# Mutating a helical minibinder against a head decoration protein

The target is a head decoration protein from a bacterial source, and the sequence used may cover just one domain.

Target sequence: MTTAFPPKDPAAVLDYQVDWSAWLAEGETINEGAVAIAAPGLTVNPAGKTTAVSGGKVTFWLGGGVAETFCDVSCQVTTSAGRTDRRTIPLRVAARSIT

Starting design: SLKEEIKEFLEKYLGFGEKDKEFFEFVYGRRGKKLESLYRAFLKAKEEEKNEVLFAMMTFLHRMWKQWQKEKAS

Predicted structure:
Amino acid sequence: MTTAFPPKDPAAVLDYQVDWSAWLAEGETINEGAVAIAAPGLTVNPAGKTTAVSGGKVTFWLGGGVAETFCDVSCQVTTSAGRTDRRTIPLRVAARSIT
Amino acid sequence: SLKEEIKEFLEKYLGFGEKDKEFFEFVYGRRGKKLESLYRAFLKAKEEEKNEVLFAMMTFLHRMWKQWQKEKAS
């Protein structure tokens, strides 16, 4: 997938989505219990948020981070056909300036 | 200059700040022509394609950032 994540303020708690639809075969589904989100340096699913799967899309929440760093956000899925793959998306953590 | 133009772009669109000066110089010194190529691709891209170029730029910058972190630690 080619969509960039926008920079995240350390104080933000935001939902993020990885769209697997084009990778999935016809009739193939993502096993919700087999989704693994890893984001070293960030908080995954803070305050009771959860990872959700809908229509080939995986949605999860990220909080925290240290300003002026890059983090890898990794989304690993396993499908109904037993296929496993992982996508890693760079995320810029940046304190937003007030103008 | 093109270099200053790119620096301002990274500040505006990718949240670069004062703490990124050393990293920016590392990227520009090592792969400056690649960074310029990505920036020019962003300028030429149709509005609906700009996010794809930003993704490519972020991927490149993150790879450079990981390399920079490793070289600092050596």
């Amino acid at each position: 997938m080619t969509t960039a994540f926008p920079p995240k303020d350390p104080a933000a708690v935001l939902d993020y989505q990885v769209d697997w639809s084009a990778w999935l075969a016809e009739g193939e589904t993502i096993n919700e219990g087999a989704v693994a989100i890893a984001a070293p340096g960030l908080t995954v699913n803070p305050a009771g948020k959860t990872t959700a799967v809908s229509g080939g899309k995986v949605t999860f929440w990220l909080g925290g981070g240290v300003a002026e760093t890059f983090c890898d956000v990794s989304c690993q899925v396993t499908t109904s056909a037993g296929r496993t793959d992982r996508r890693t998306i760079p995320l810029r953590v940046a304190a937003r300036s007030i103008t | 200059s093109l270099k200053e133009e790119i620096k301002e772009f990274l500040e505006k669109y990718l949240g670069f700040g004062e703490k990124d000066k050393e990293f920016f110089e590392f990227v520009y010194g090592r792969r400056g022509k690649k960074l310029e190529s990505l920036y020019r691709a962003f300028l030429k891209a149709k509005e609906e394609e700009k996010n794809e170029v930003l993704f490519a730029m972020m991927t490149f910058l993150h790879r450079m950032w990981k390399q920079w972190q490793k070289e600092k630690a050596s």

The starting design is a 74-residue helical minibinder and serves as the first lead. Its placement on the target is uncertain, so none of its contacts can be assigned reliably. All structures here are computational predictions, and every outcome is calculated from the modelled interface rather than measured.

## 1. Met58Gln

With the current lead as the baseline, Met58Gln keeps predicted affinity about level. The mutation trades a hydrophobic side chain in helix 4 for a polar amide of similar length. Neither version has a dependable position on the target, and the lead is unchanged.

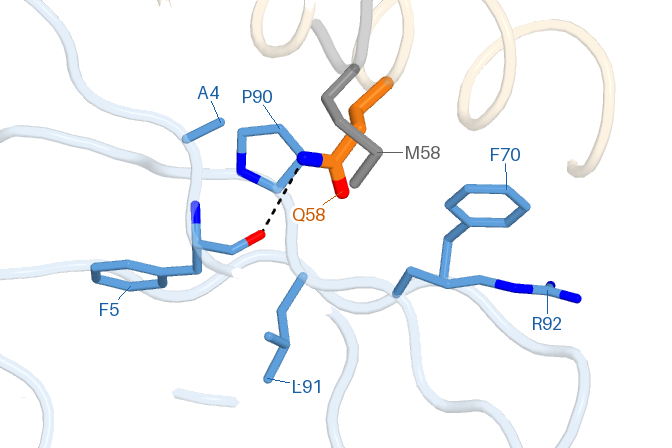
Met58Gln, with the old side chain in gray, the new one in orange and target residues, including Phe5, Phe70 and Pro90, in blue. The close-ups each come from a single predicted structure, whose polar contacts are dashed; a bond that most other predictions lack is treated as absent in the text.

## 2. Leu14Tyr, Leu61Lys and Lys66Arg

After Leu14Tyr, Leu61Lys and Lys66Arg, the binder is predicted to lose affinity relative to the current lead. Helix 1 gains an aromatic ring, while helix 4 exchanges a leucine for a charged residue and one basic residue for another. Losing the leucines may disturb hydrophobic packing, but there are no reliable contacts to assign a cause. The variant is dropped.

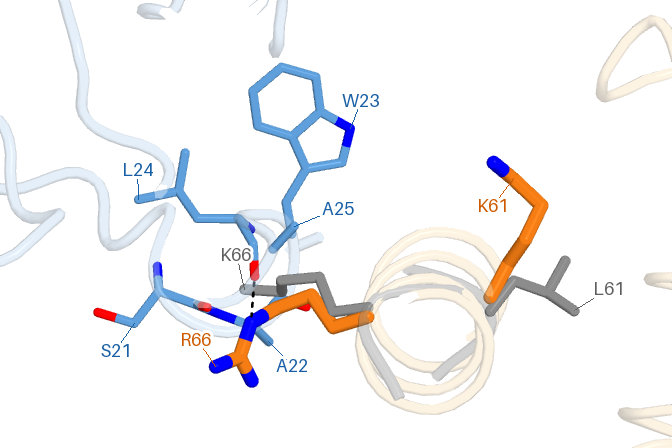
Lys66Arg and Leu61Lys near target residues Ser21 to Ala25, with the old binder laid onto the new pose.

## 3. Glu52Arg

Glu52Arg appears to have little effect on predicted binding. Reversing this charge on helix 4 leaves the binder's placement unresolved, and Glu52 stays.

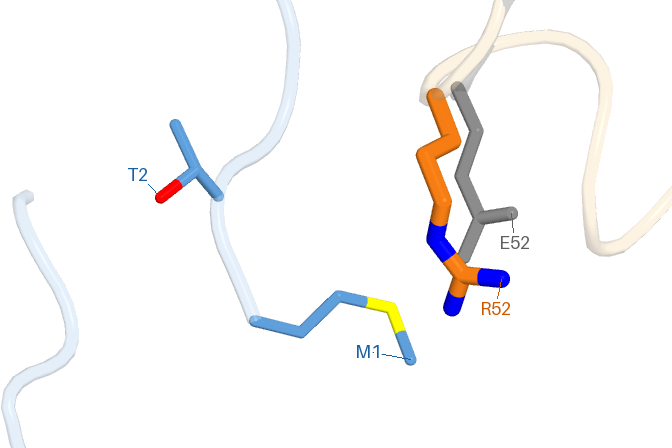
Glu52Arg beside target Met1 and Thr2.

## 4. Glu8Lys

Swapping in Glu8Lys is expected to leave the design about as good a binder as the current lead. This charge reversal lies in helix 1, and again no convincing binding arrangement emerges. It is not kept.

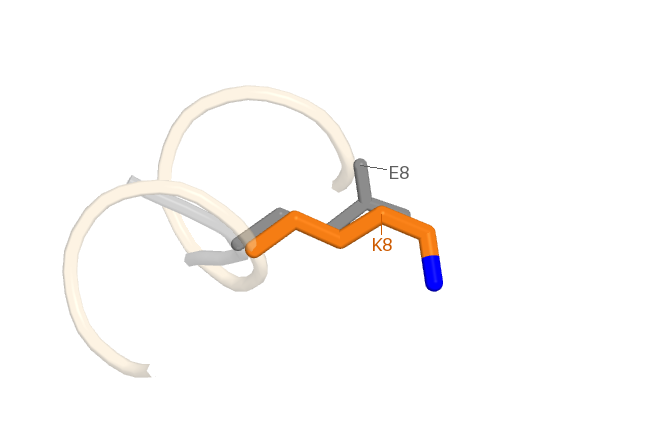
Glu8Lys, with no target residue near enough to draw.

## 5. Phe16Leu

Against the current lead, Phe16Leu holds computed affinity near baseline. The loop after helix 1 loses an aromatic ring but stays hydrophobic at this position. With docking still uncertain, the result says little about which shape the target prefers, and Phe16 remains.

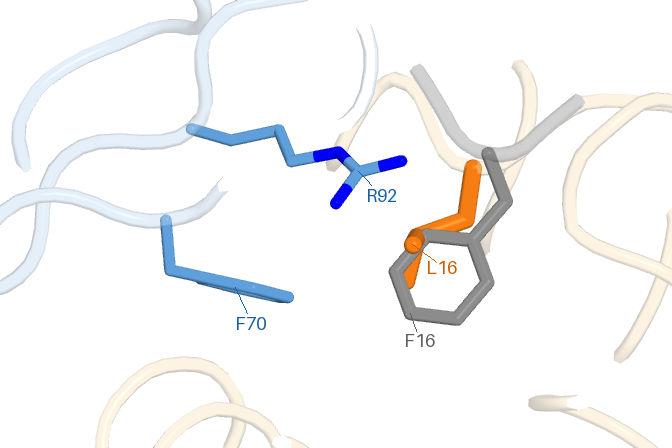
Phe16Leu with target Phe70 and Arg92.

## 6. Lys19His and Leu61Pro

After Lys19His and Leu61Pro, the binder shows a loss in predicted affinity relative to the current lead. Histidine removes most of the positive charge at a helix 2 position, and proline, which lacks a backbone amide hydrogen, may disrupt helix 4. Neither mutation is tested alone, and no trustworthy contacts separate them. Both are discarded.

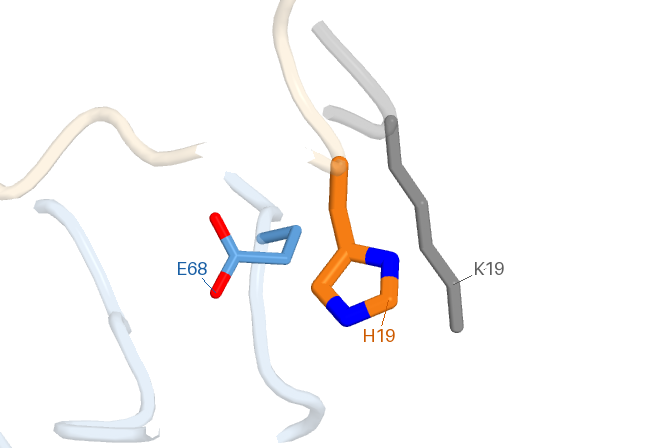
Lys19His beside target Glu68.

## 7. Tyr13Glu and Gly15Leu

Together, Tyr13Glu and Gly15Leu appear to improve predicted binding. The previously unplaced binder now takes up a defined position. Its Leu15, in the loop after helix 1, rests against target Pro7, Ala94 and Arg96, while Glu13 in helix 1 only grazes target Pro7.

Leucine offers a nonpolar surface that glycine lacks, which plausibly suits the proline ring and alanine methyl group. The mutations arrive together, however, so neither can take sole credit. This variant becomes the current lead.

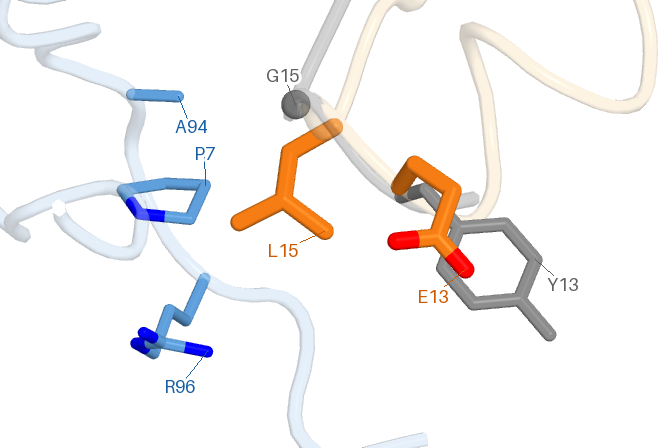
Gly15Leu and Tyr13Glu with target Pro7, Ala94 and Arg96.

## 8. Asp20His

Swapping in Asp20His is predicted to leave a far weaker binder. In the current lead, Asp20 on helix 2 forms a salt bridge with target Arg92. Histidine cannot supply that negative charge, and the variant no longer docks convincingly. As a single mutation, it suggests that the charge pair helps hold the binder in place. Asp20 stays.

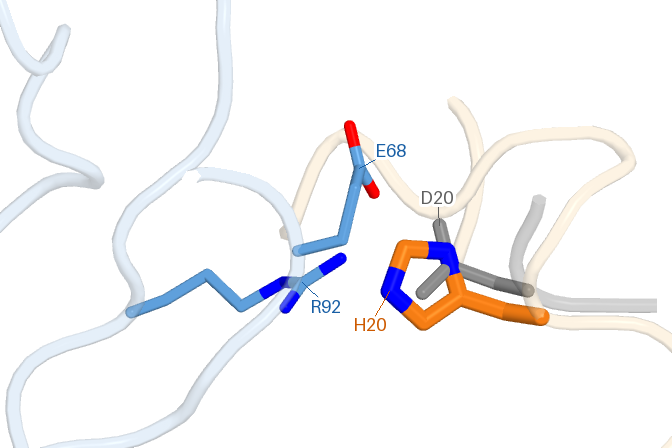
Asp20His with target Glu68 and Arg92.

## 9. Asp20Glu and Phe55Gln

With the current lead as the baseline, Asp20Glu and Phe55Gln sharply lower predicted affinity. Beforehand, binder Asp20 pairs with target Arg92, and Phe55 on helix 4 lies against target Thr2, Thr3, Ala4, Ile89 and Pro90. Afterward, placement is unreliable.

Glutamate keeps the charge but may reach too far, while glutamine is probably a poor substitute for a ring on a largely nonpolar patch. Either could explain the loss, and neither is kept.

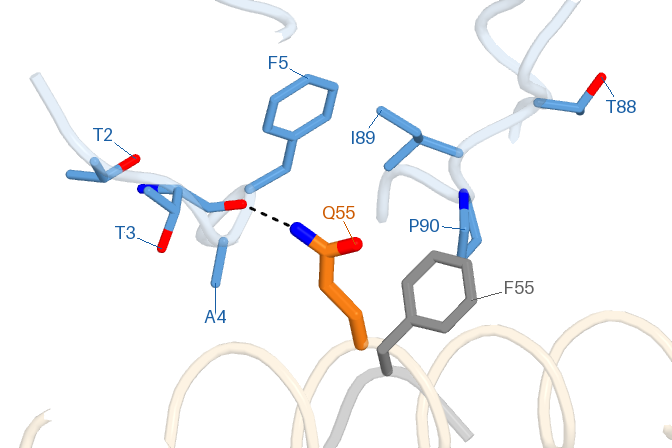
Phe55Gln among target residues Thr2 to Phe5 and Thr88 to Pro90.

## 10. Glu13Thr, Leu14Glu and Glu52Val

After Glu13Thr, Leu14Glu and Glu52Val, modelled affinity falls below that of the current lead. In the lead, binder Glu13 brushes target Pro7, binder Glu52 brushes target Met1 and Thr2, and binder Leu14 makes a backbone hydrogen bond to target Arg92. The variant has no settled position.

A backbone bond does not itself require leucine, so any harm from Leu14Glu may come through altered packing at the end of helix 1. The contacts do not settle the cause, and the lead stands.

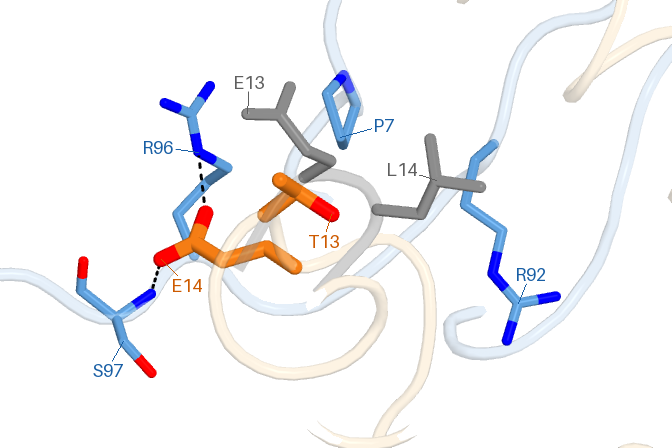
Leu14Glu and Glu13Thr with target Pro7, Arg92, Arg96 and Ser97.

## 11. Asp20Asn and Glu52Asn

Asp20Asn and Glu52Asn appear to impair predicted binding severely. They replace the binder's salt bridge partner for target Arg92 and a residue that only skims target Met1 and Thr2, and docking becomes uncertain.

Asparagine is close to aspartate in shape but neutral. Read alongside Asp20His, this points to a need for the charge, although Glu52Asn may contribute. The variant is set aside.

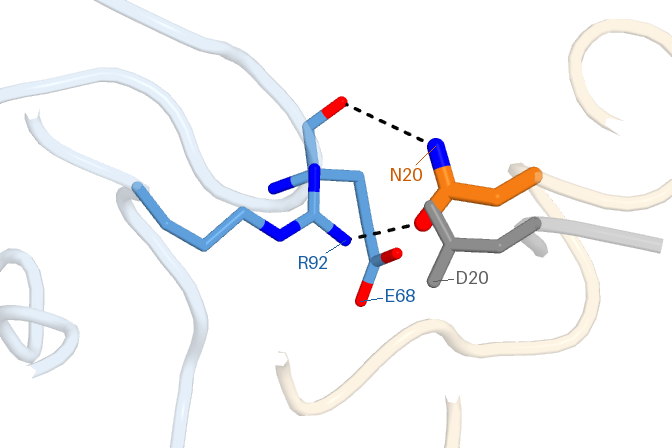
Asp20Asn with target Glu68 and Arg92.

## 12. Leu14Ala, Leu54Ile and Phe55Ile

Swapping in Leu14Ala, Leu54Ile and Phe55Ile is expected to give a much weaker binder. In the current lead, the Leu14 backbone bonds to target Arg92, Leu54 on helix 4 leans on target Ala4, and Phe55 spans the target's N-terminal segment, Ile89 and Pro90. The variant cannot be placed with confidence.

All the replacements are nonpolar, so hydrophobicity alone seems insufficient. Lost bulk or neighbouring β-branched isoleucines could spoil the fit. None is carried forward.

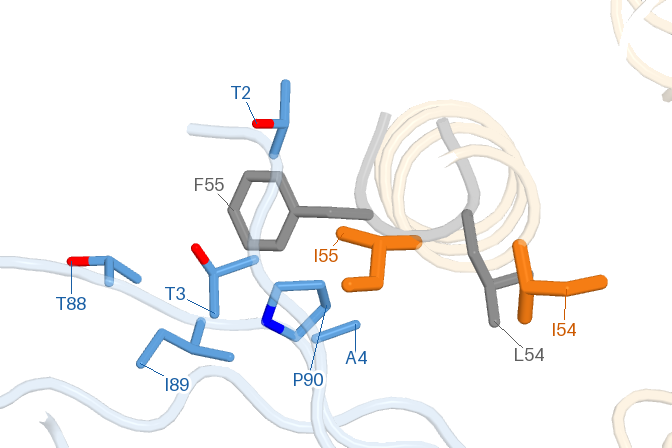
Phe55Ile and Leu54Ile with target Thr2 to Ala4 and Thr88 to Pro90.

## 13. Glu52Arg, Phe55Trp and His62Asp

Relative to the current lead, Glu52Arg, Phe55Trp and His62Asp keep predicted affinity roughly at baseline. All lie on helix 4. Arg52 gives up glutamate's marginal contact with the target's N terminus and finds no lasting partner. Trp55 retains phenylalanine's packing against target Thr2, Thr3, Ala4 and Ile89, though not Pro90.

Binder His62 sits against target Phe70, Cys71, Asp72 and Pro90 and hydrogen-bonds to that aspartate. Its replacement, Asp62, still meets target Pro90 but brings a like charge close to target Asp72. Gains and losses may cancel, or each change may be mild. The lead is unchanged.

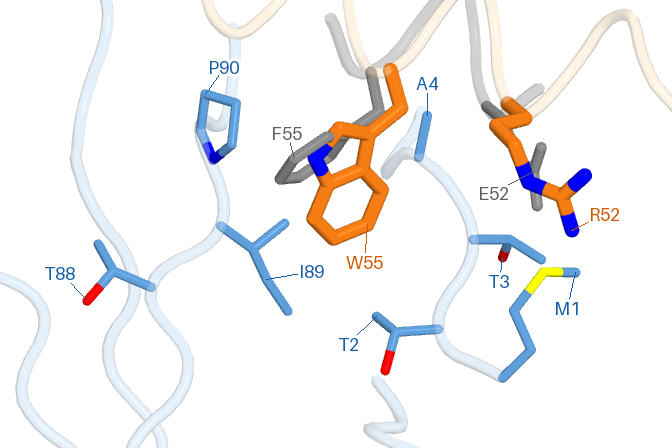
Phe55Trp and Glu52Arg with target Met1 to Ala4 and Thr88 to Pro90.

## 14. Leu15Phe and Asp20His

After Leu15Phe and Asp20His, the binder shows a large loss in computed affinity against the current lead. The lead's Leu15 contacts target Pro7, Ala94 and Arg96, and its Asp20 pairs with target Arg92, whereas the variant has no reliable interface. Asp20His causes a large loss alone, so all that can be said of Phe15 is that it does not rescue it. Both mutations are dropped.

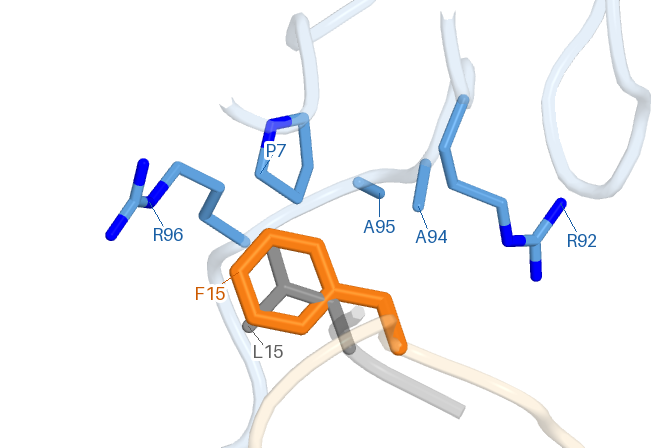
Leu15Phe with target Pro7, Arg92 and Ala94 to Arg96.

## 15. His62Ser

His62Ser appears to improve predicted binding greatly. Serine at this helix 4 position keeps histidine's hydrogen bond to target Asp72 and its contact with target Phe70, while giving up the packing against target Cys71, Asp72 and Pro90.

One inference is that histidine crowds this strand and a small hydroxyl side chain lets the helix seat better. Aspartate is also smaller than histidine, but its charge may have offset that benefit in variant 13. Ser62 joins the current lead.

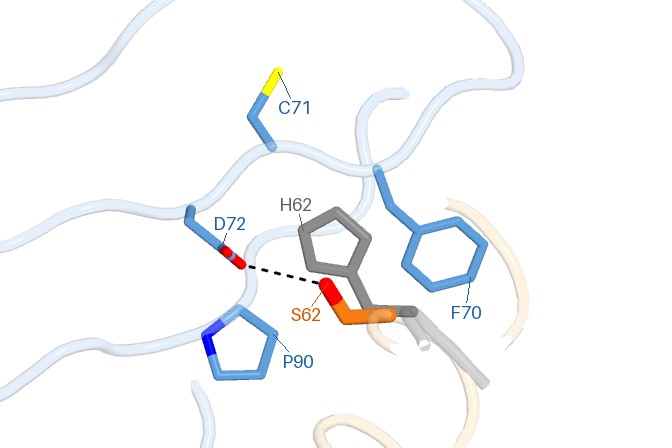
His62Ser with target Phe70, Cys71, Asp72 and Pro90.

## 16. Glu48Asn, Leu54Met and Met58Gln

Swapping in Glu48Asn, Leu54Met and Met58Gln is predicted to make a stronger binder. All are on helix 4. Position 48 has no persistent target contact before or after, and Met54 touches target Ala4 more lightly than leucine does.

Binder Met58 lies against target Phe70, Pro90, Leu91 and Arg92. Gln58 keeps the Pro90 contact and adds a hydrogen bond to the backbone of target Phe5. Elsewhere, binder Leu14 gains packing against target Arg92.

The new hydrogen bond may help secure the target's N-terminal loop. Met58Gln alone makes little difference in variant 1, so any benefit probably depends on an established interface or on the accompanying mutations. All three are kept.

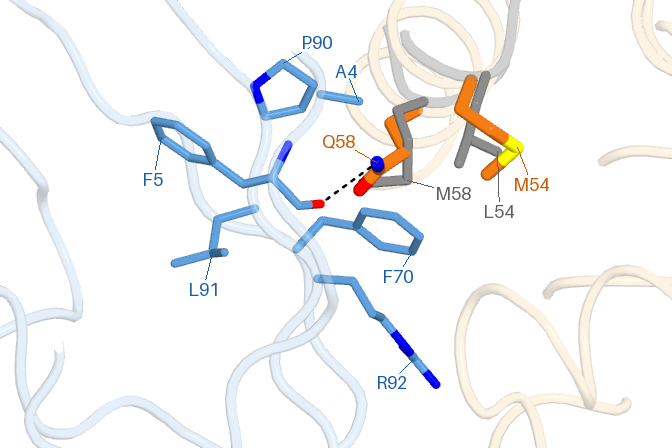
Met58Gln and Leu54Met with target Ala4, Phe5, Phe70 and Pro90 to Arg92.

## The final design

Variant 16 is the best overall, with a confidently modelled interface and far better predicted binding than the start. It carries Tyr13Glu, Gly15Leu, Glu48Asn, Leu54Met, Met58Gln and His62Ser.

Final sequence: SLKEEIKEFLEKELLFGEKDKEFFEFVYGRRGKKLESLYRAFLKAKENEKNEVMFAMQTFLSRMWKQWQKEKAS

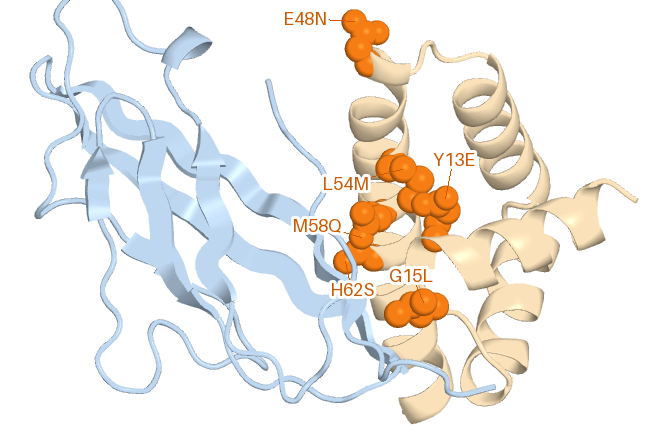
The whole final complex, with the target in pale blue, the binder in pale orange and side chains that differ from the start as orange spheres.

## What this target wants from a binder

Around target Arg92, the predictions favor an aspartate at binder position 20 for the salt bridge, supported by backbone hydrogen bonds from binder Leu14 and Leu15 and packing from binder Phe16. Leucine at position 15 also covers target Pro7 and Ala94.

Along helix 4, they favor an aromatic residue at position 55, between the target's N-terminal segment and Ile89, and a small, neutral hydrogen-bonding residue at position 62, facing target Asp72. The amide residues at binder positions 51 and 58 bond to the backbone of target Ala4 and Phe5, respectively. Binder Phe16, Phe23, Leu61 and Trp65 gather around target Phe70, and binder Lys66 forms a salt bridge with target Asp72, although these contacts are not tested individually in a docked lead.

The predictions argue against replacing binder Asp20, even with glutamate or asparagine. They also disfavor variants that replace Leu14, remove the ring at position 55, or put lysine or proline at position 61. Of these cautions, only Asp20His rests on a single mutation, and the rest are inferred from combinations.